The target is Immunity protein 7 of a polymorphic toxin system.

Target sequence: MYEFHGWFGIAESPEEADTGTLEEGVTELRAAIDRIDWATGEATLKIHNGEYFVRTDGLVNRRRDEAEELDALIHFIAHRFPGSWGLLYERSADMDHPPGPGAFRVRVMARGQIQDRLDPFLSPVRPVIED

Starting minibinder sequence: HHHHPITPEDQDMLWDLMAEMMHRYLEEEGPPQSLEEMKEMVEQMVEEARRDHDLSEDQLEFFFMLAFMTMAHHFGFGDAIEHYLELKRKLFH

A model of the two together, with the target as the first chain:
């Protein structure tokens, strides 16, 4: 089983100024979303007050490999829209990396990059005082 | 002048601040029982961050996004994007 929930705000640049290629990028994003063969998961492009968002949710069979296609999608978003931001919660029964099987990891998108974090509700690790 | 995007160092600091502050609010006030209570808690967190931590507006907006989205996910307050946008407008203008 693979479960995921995420929201991403779409921004062409980290700066507030629009460079004029946003609509071309959104056309590419719609195509990228449409190429994913979802079984029970989804990703949708939404517009709220003139801002574009991608919402994604699913609980899918891992053998269909939607996790790989979702990973490619969020990296496309981060690369094509370097001002974009958002979070993806995901977990799987056979996750090989922290936090391990069955626990959520949080993927944080900002500045054209994606960083992995532990879920703050399930990762009570206290900082070690180094001095 | 021009805005700088949130650096990786900023992201680390803002993540840690959000997580520490969220844990304190939950310990002191308990979990929110509704979307409206969650929104109030996130608003209080953002106002404390603005007051006490010398953040830029870009940093504070990122803090807000982290707080709102992690809490909305954890407490099961489903499709909250319109509530996110409504609260963002209140806090950042």
């Amino acid at each position: 089983m693979y479960e995921f929930h995420g929201w991403f705000g779409i921004a062409e640049s980290p700066e507030e100024a629009d460079t004029g290629t946003l609509e071309e990028g959104v056309t590419e994003l719609r195509a990228a979303i449409d190429r994913i063969d979802w079984a029970t998961g989804e990703a949708t492009l939404k517009i709220h007050n003139g801002e574009y968002f991608v919402r994604t949710d699913g609980l899918v069979n891992r053998r269909r490999d939607e996790a790989e296609e979702l990973d490619a999608l969020i990296h496309f978003i981060a690369h094509r829209f370097p001002g974009s931001w958002g979070l993806l919660y995901e977990r799987s029964a056979d996750m090989d990396h922290p936090p391990g099987p069955g626990a959520f990891r949080v993927r944080v998108m900002a500045r054209g990059q994606i960083q992995d974090r532990l879920d703050p509700f399930l990762s009570p690790v206290r900082p070690v005082i180094e001095d | 002048h021009h805005h700088h995007p949130i650096t990786p160092e900023d992201q680390d600091m803002l993540w840690d601040l959000m997580a520490e502050m969220m844990h304190r609010y939950l310990e002191e006030e308990g979990p929110p029982q509704s979307l409206e209570e969650m929104k109030e808690m996130v608003e209080q967190m953002v106002e404390e961050a603005r007051r006490d931590h010398d953040l830029s507006e870009d940093q504070l907006e990122f803090f807000f996004m982290l707080a709102f989205m992690t809490m909305a996910h954890h407490f099961g307050f489903g499709d909250a994007i319109e509530h996110y946008l409504e609260l963002k407008r209140k806090l950042f203008h």

All structures and changes in binding described here come from computation, not experiment.

The first step, F68M/D79E, ranks worse than the starting design. Binder F68 lies against target W7, and binder D79 forms salt bridges with target K46 and R55, whereas neither new residue keeps a steady contact. Losing the aromatic contact or repositioning the charge could each be responsible. The starting sequence remains the working design, on which each step builds until a variant outranks it.

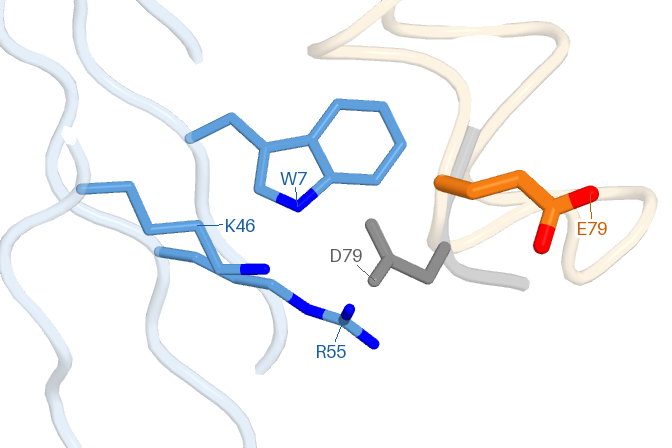
D79E is shown with target W7, K46 and R55, with the old side chain in gray, the new one in orange and target residues in blue. In every panel, a dashed line is a polar contact in that particular model; the text follows the consensus of the predictions, so the two can differ.

W15E/M65T is far less likely to bind, by the model. Binder W15 covers target V106, V108, R117 and P120, while binder M65 rests on target W85, G86 and L87. The variant cannot be placed reliably, so its contacts are unknown. Charged or small polar side chains probably suit these largely nonpolar patches poorly, though the two effects cannot be separated.

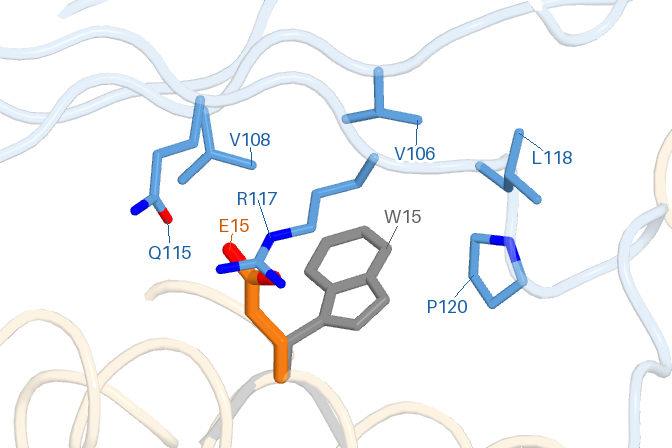
W15E is laid onto the earlier design's pose beside target V106, V108, R117 and P120.

L85I ranks about level with the working design and is not kept. The leucine, in binder helix 4, touches target H48 and F53, while isoleucine reaches only H48. The F53 contact appears dispensable in this conservative exchange.

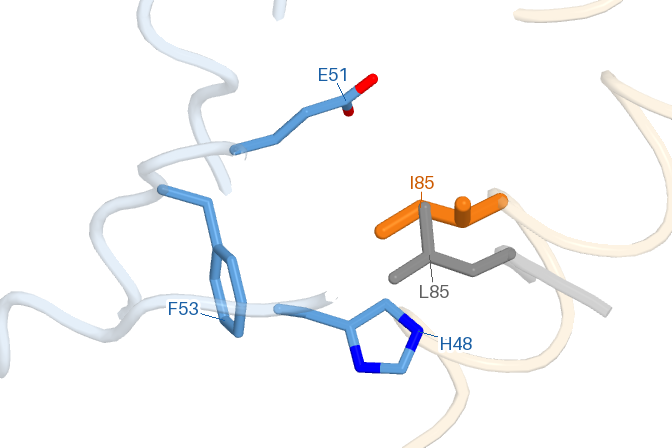
L85I is shown with target H48, E51 and F53.

H23Q/H73F also leaves the score essentially unchanged and is set aside. Binder Q23 loses the histidine's hydrogen bond to the backbone of target P120 and only grazes target S123. Binder F73 keeps target H5 and Y89 and trades F104 for G6, W7 and L87. A loss at one site may offset a gain at the other, or both may be neutral.

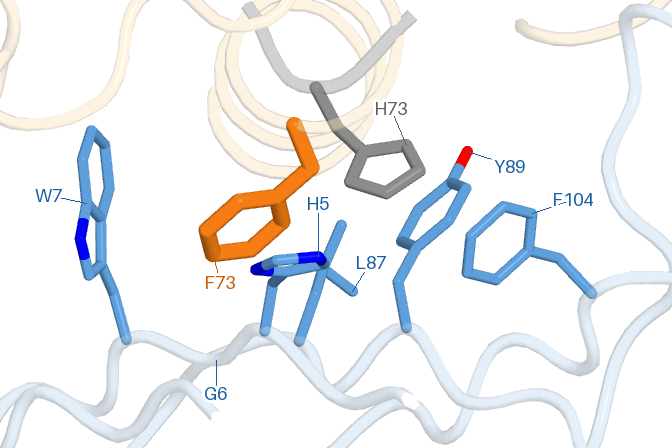
H73F is shown among target H5, G6, W7, L87, Y89 and F104.

Q11E is computed to be favorable and enters the working design. The glutamine, in binder helix 1, merely brushes target A110, Q115 and R117, whereas the glutamate makes a backbone hydrogen bond with R117. A negative charge near target R111 and R117 plausibly helps as well, although no salt bridge from this position appears in this structure.

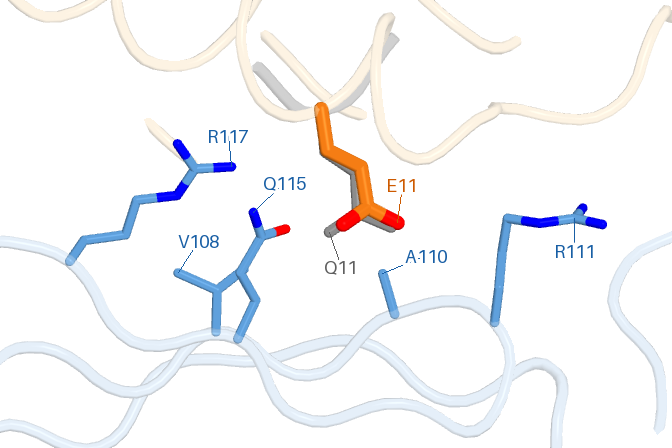
Q11E is shown near target A110, R111, Q115 and R117.

L66E scores below the new working design. Both side chains make only marginal contact with target L87 and V108, so the contacts do not explain the result. One possibility is that a carboxylate beside these nonpolar residues sheds water without gaining a partner.

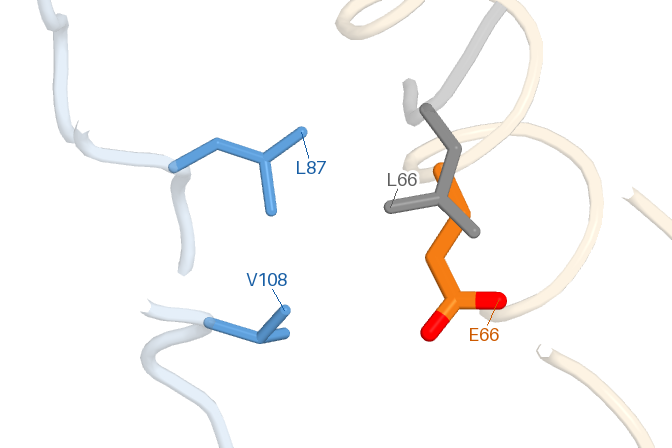
L66E is shown beside target L87 and V108.

D12E/M21I is inferior by the score. Binder D12 forms a hydrogen bond with target Q115 and a salt bridge with target R117, but E12 retains only a faint contact with R117. Binder position 21 has no stable contact in either form. The longer acid probably fits less well despite its identical charge, though I21 could also act through the binder's own fold.

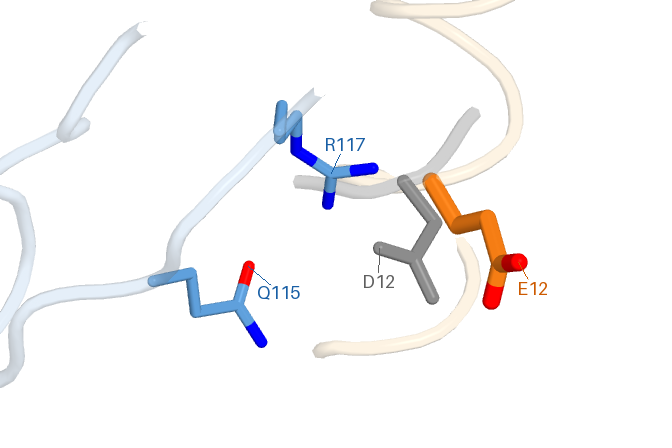
D12E is shown with target Q115 and R117.

P8E/H73F ranks better, and both replacements are carried forward. Binder E8 leans against target R111, where proline has no lasting contact. Binder F73 adds target G6, W7 and L87 to the histidine's contacts with H5 and Y89, a surface that should suit a nonpolar ring. Elsewhere, binder E11 gains a salt bridge to target R117, while binder I6 loses a backbone hydrogen bond to target R111. H73F has a different partner here than in its earlier, neutral pairing, so neither replacement can take sole credit.

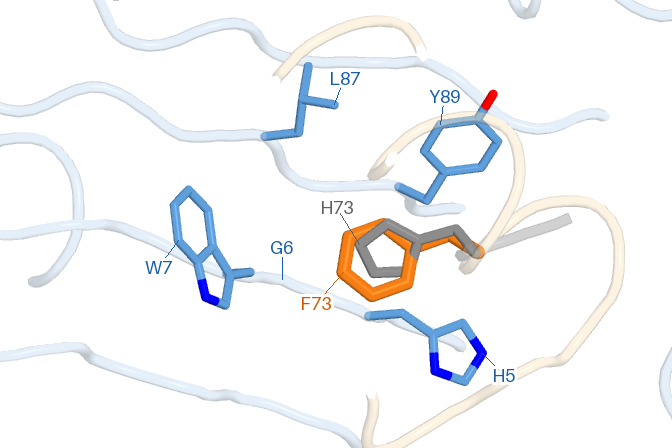
H73F is shown against target H5, G6, W7, L87 and Y89.

With E8I, the design is about as likely to bind as before, by the model, and E8 stays. Isoleucine still meets target R111 and also reaches target Q115. This suggests that a negative charge is not essential at binder position 8.

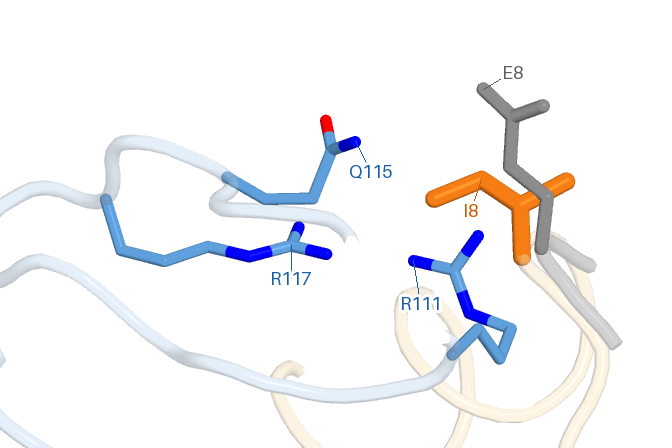
E8I is shown near target R111, Q115 and R117.

E11Q/H23F scores far below the working design. Binder E11 by now forms salt bridges with target R111 and R117, whereas neutral Q11 simply rests against target Q115. Binder F23 exchanges the hydrogen bond to the target P120 backbone for nonpolar contact with P120 and F121. The earlier gain from Q11E alone implicates the lost charge, but H23F may add to the drop.

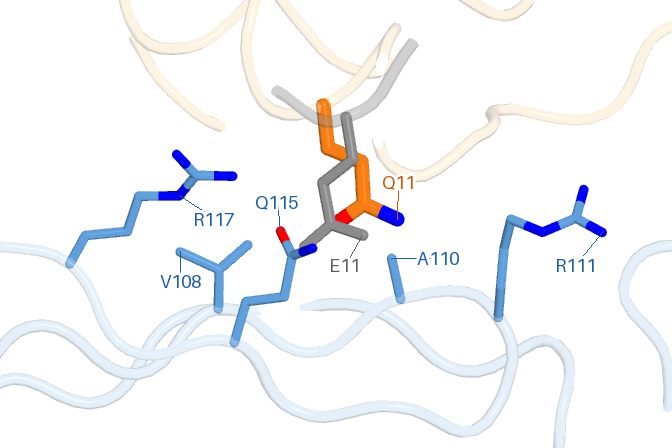
E11Q is shown with target V108, A110, R111, Q115 and R117.

F73L/L85M is computed to be unfavorable. Binder L73 keeps most of the ring's neighbors but no longer reaches target W7, and binder M85 touches target E51 and F53 instead of H48 and F53. The salt bridge from binder E11 to target R117 also disappears, as do the contacts of binder E61 and F62 with target W85. The cost may therefore be spread over several sites.

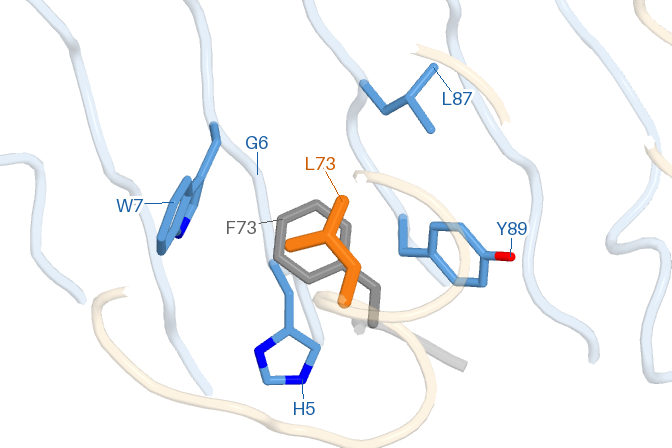
F73L is shown among target H5, G6, W7, L87 and Y89.

F75H/E82P makes no appreciable difference to the ranking and is not adopted. Binder H75 gives up the phenylalanine's contact with target F121, while binder P82 touches target H48 as the glutamate does. Binder F73 also loses target G6 and W7 here, which cautions against blaming the previous result on the W7 contact alone.

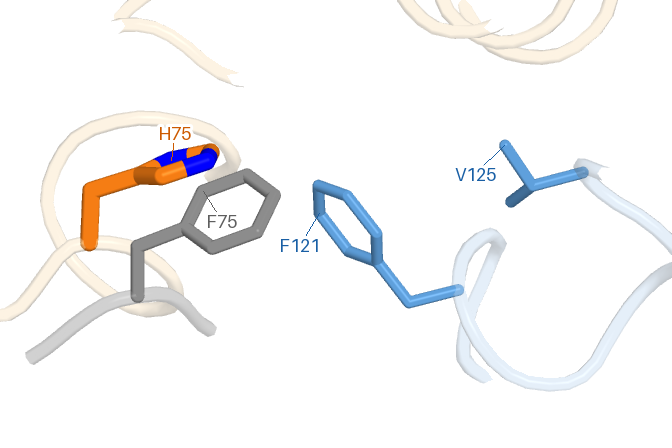
F75H is shown with target F121 and V125.

E8D/K88Y ranks worse. Binder D8 gains a salt bridge with target R111, and binder position 88 has no persistent target contact before or after. Around target W85, binder E61 and F62 lose contact while binder Y84 gains it. That shift might matter, but the cause is unclear, and a new salt bridge evidently does not guarantee a better prediction.

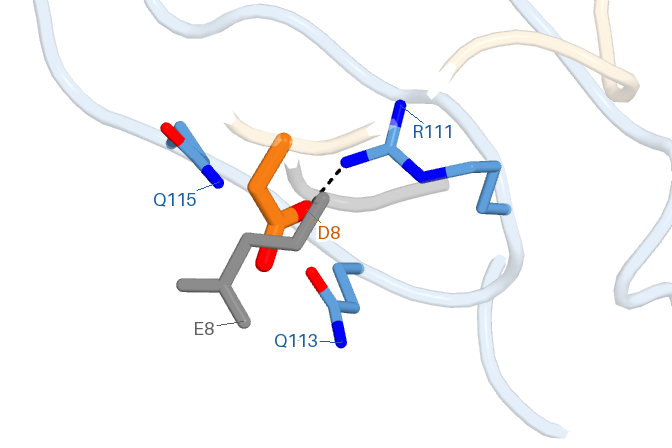
E8D is shown near target R111, Q113 and Q115.

W15Y/E27K is superior by the score and becomes the working design. Binder Y15 keeps the tryptophan's contacts with target V106, V108 and R117, gives up P120, and adds a hydrogen bond to the backbone of target L118. Binder F62 gains contact with target V108, and binder H74 moves its hydrogen bond from target D119 to Y89. A ring that covers the valines while offering a hydroxyl is a plausible explanation. Binder position 27 makes no steady contact either way, but an effect of its charge reversal cannot be excluded.

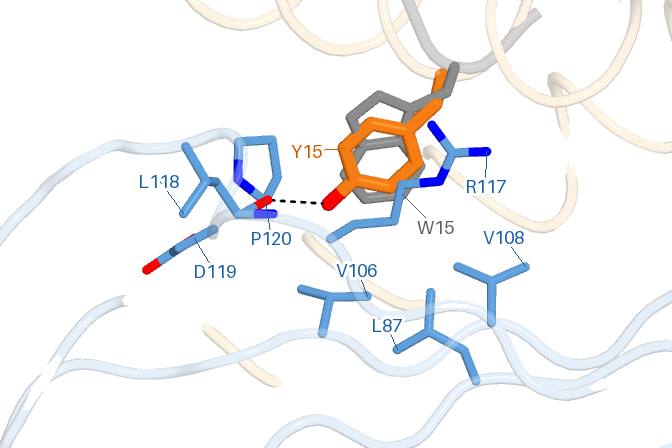
W15Y is shown with target V106, V108, R117, L118 and P120.

Y15Q is computed to be strongly unfavorable. Glutamine still touches target V108 and R117, and even forms a hydrogen bond with R117, but it loses target V106 and the bond to the L118 backbone. Binder E11 also loses its salt bridge to R117, and binder M18 and L66 part from target P120 and V108, respectively. This single replacement suggests that the aromatic ring both fills its own site and supports the surrounding contacts.

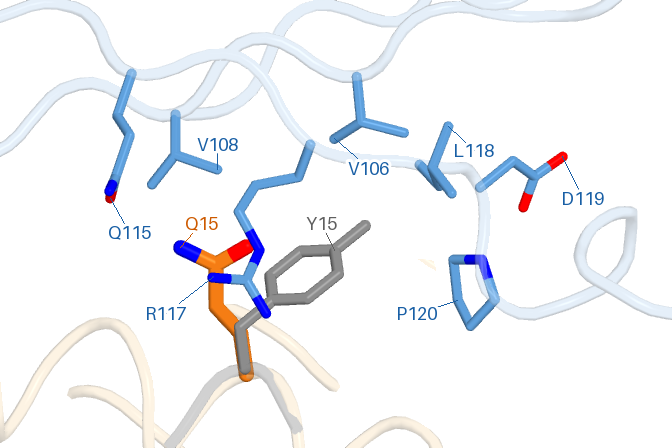
Y15Q is shown beside target V106, V108, R117, L118 and P120.

E11M/A19M ranks far worse than the working design. Binder M11 lies along target A110 and Q115 but cannot form the salt bridges to R111 and R117, and binder E8 loses its contact with R111. Binder position 19 touches target P120 as either alanine or methionine. The result again fits a need for negative charge at position 11, although added bulk at position 19 may contribute.

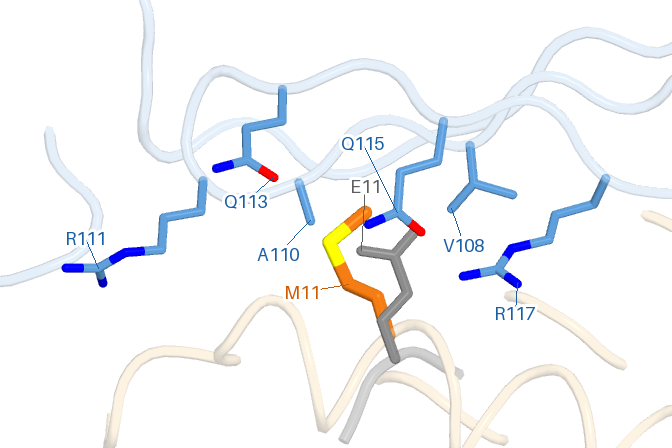
E11M is shown with target A110, R111, Q115 and R117.

M69F scores on a par with the working design, which keeps its methionine. Both side chains sit against target W7 and L87, so this site appears to accept either a flexible or an aromatic hydrophobic group.

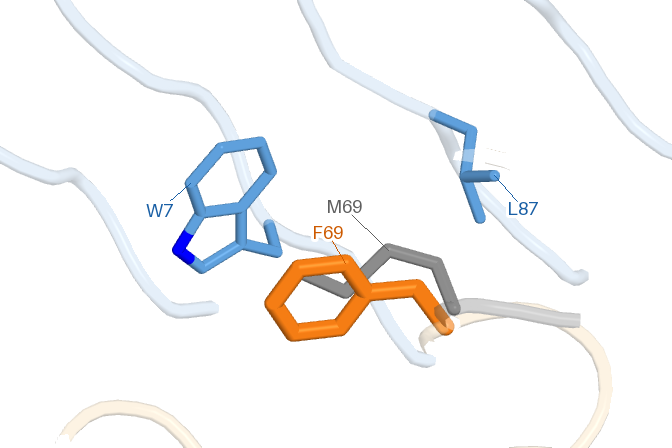
M69F is shown next to target W7 and L87.

H3V/F62I is much less likely to bind, by the model. Binder F62 spans target W85, V108 and A110, whereas I62 only skims W85. Binder H3, in a loop, has only slight contacts with target P14 and W85, and valine loses them. Binder E61 and H74 also separate from target W85 and Y89, respectively. Removing the large ring at position 62 is the likelier cause, though it is not tested alone.

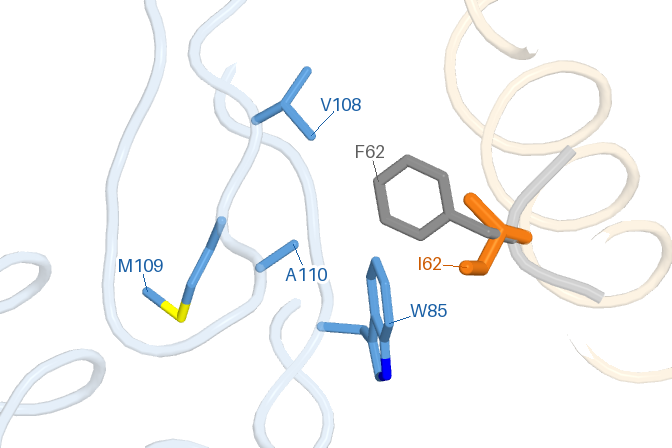
F62I is shown with target W85, V108, M109 and A110.

The best design overall carries P8E/Q11E/W15Y/E27K/H73F. It ranks far better than the starting design, and its interface is predicted with confidence.

Final sequence: HHHHPITEEDEDMLYDLMAEMMHRYLKEEGPPQSLEEMKEMVEQMVEEARRDHDLSEDQLEFFFMLAFMTMAFHFGFGDAIEHYLELKRKLFH

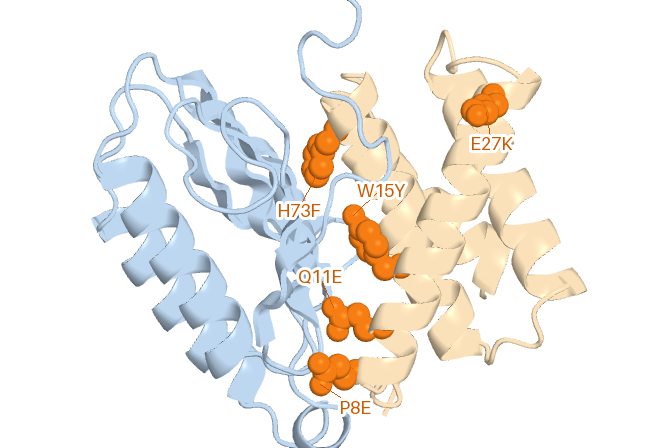
The whole final complex is shown with the target in pale blue, the binder in pale orange and the side chains that differ from the start as orange spheres.

Against this target, the predictions favor a broad hydrophobic face with well-placed acids beside it. In binder helix 1, the clearest preferences are glutamate at position 11, facing target R111 and R117, and an aromatic residue at position 15 over target V106 and V108, where tyrosine also bonds to the L118 backbone. The best design retains the short acid D12 against target R117 and the hydrogen bond from binder H23 to the target P120 backbone, although both are tested only in paired replacements.

In binder helix 3, the favored design sets large nonpolar side chains, F62, M65, M69 and F73, across target W7, W85, L87, Y89 and V108. Helix 4 adds contacts around target H48, F53 and R55. There is some latitude, since isoleucine at binder position 8 or 85 and phenylalanine at 69 make little predicted difference. The predictions argue against removing the charge at binder position 11, replacing the ring at 15 with a nonaromatic polar side chain, or placing an acid at 66. With less certainty, they also disfavor smaller side chains at 62, 65, 68 and 73 and longer acids at 12 and 79.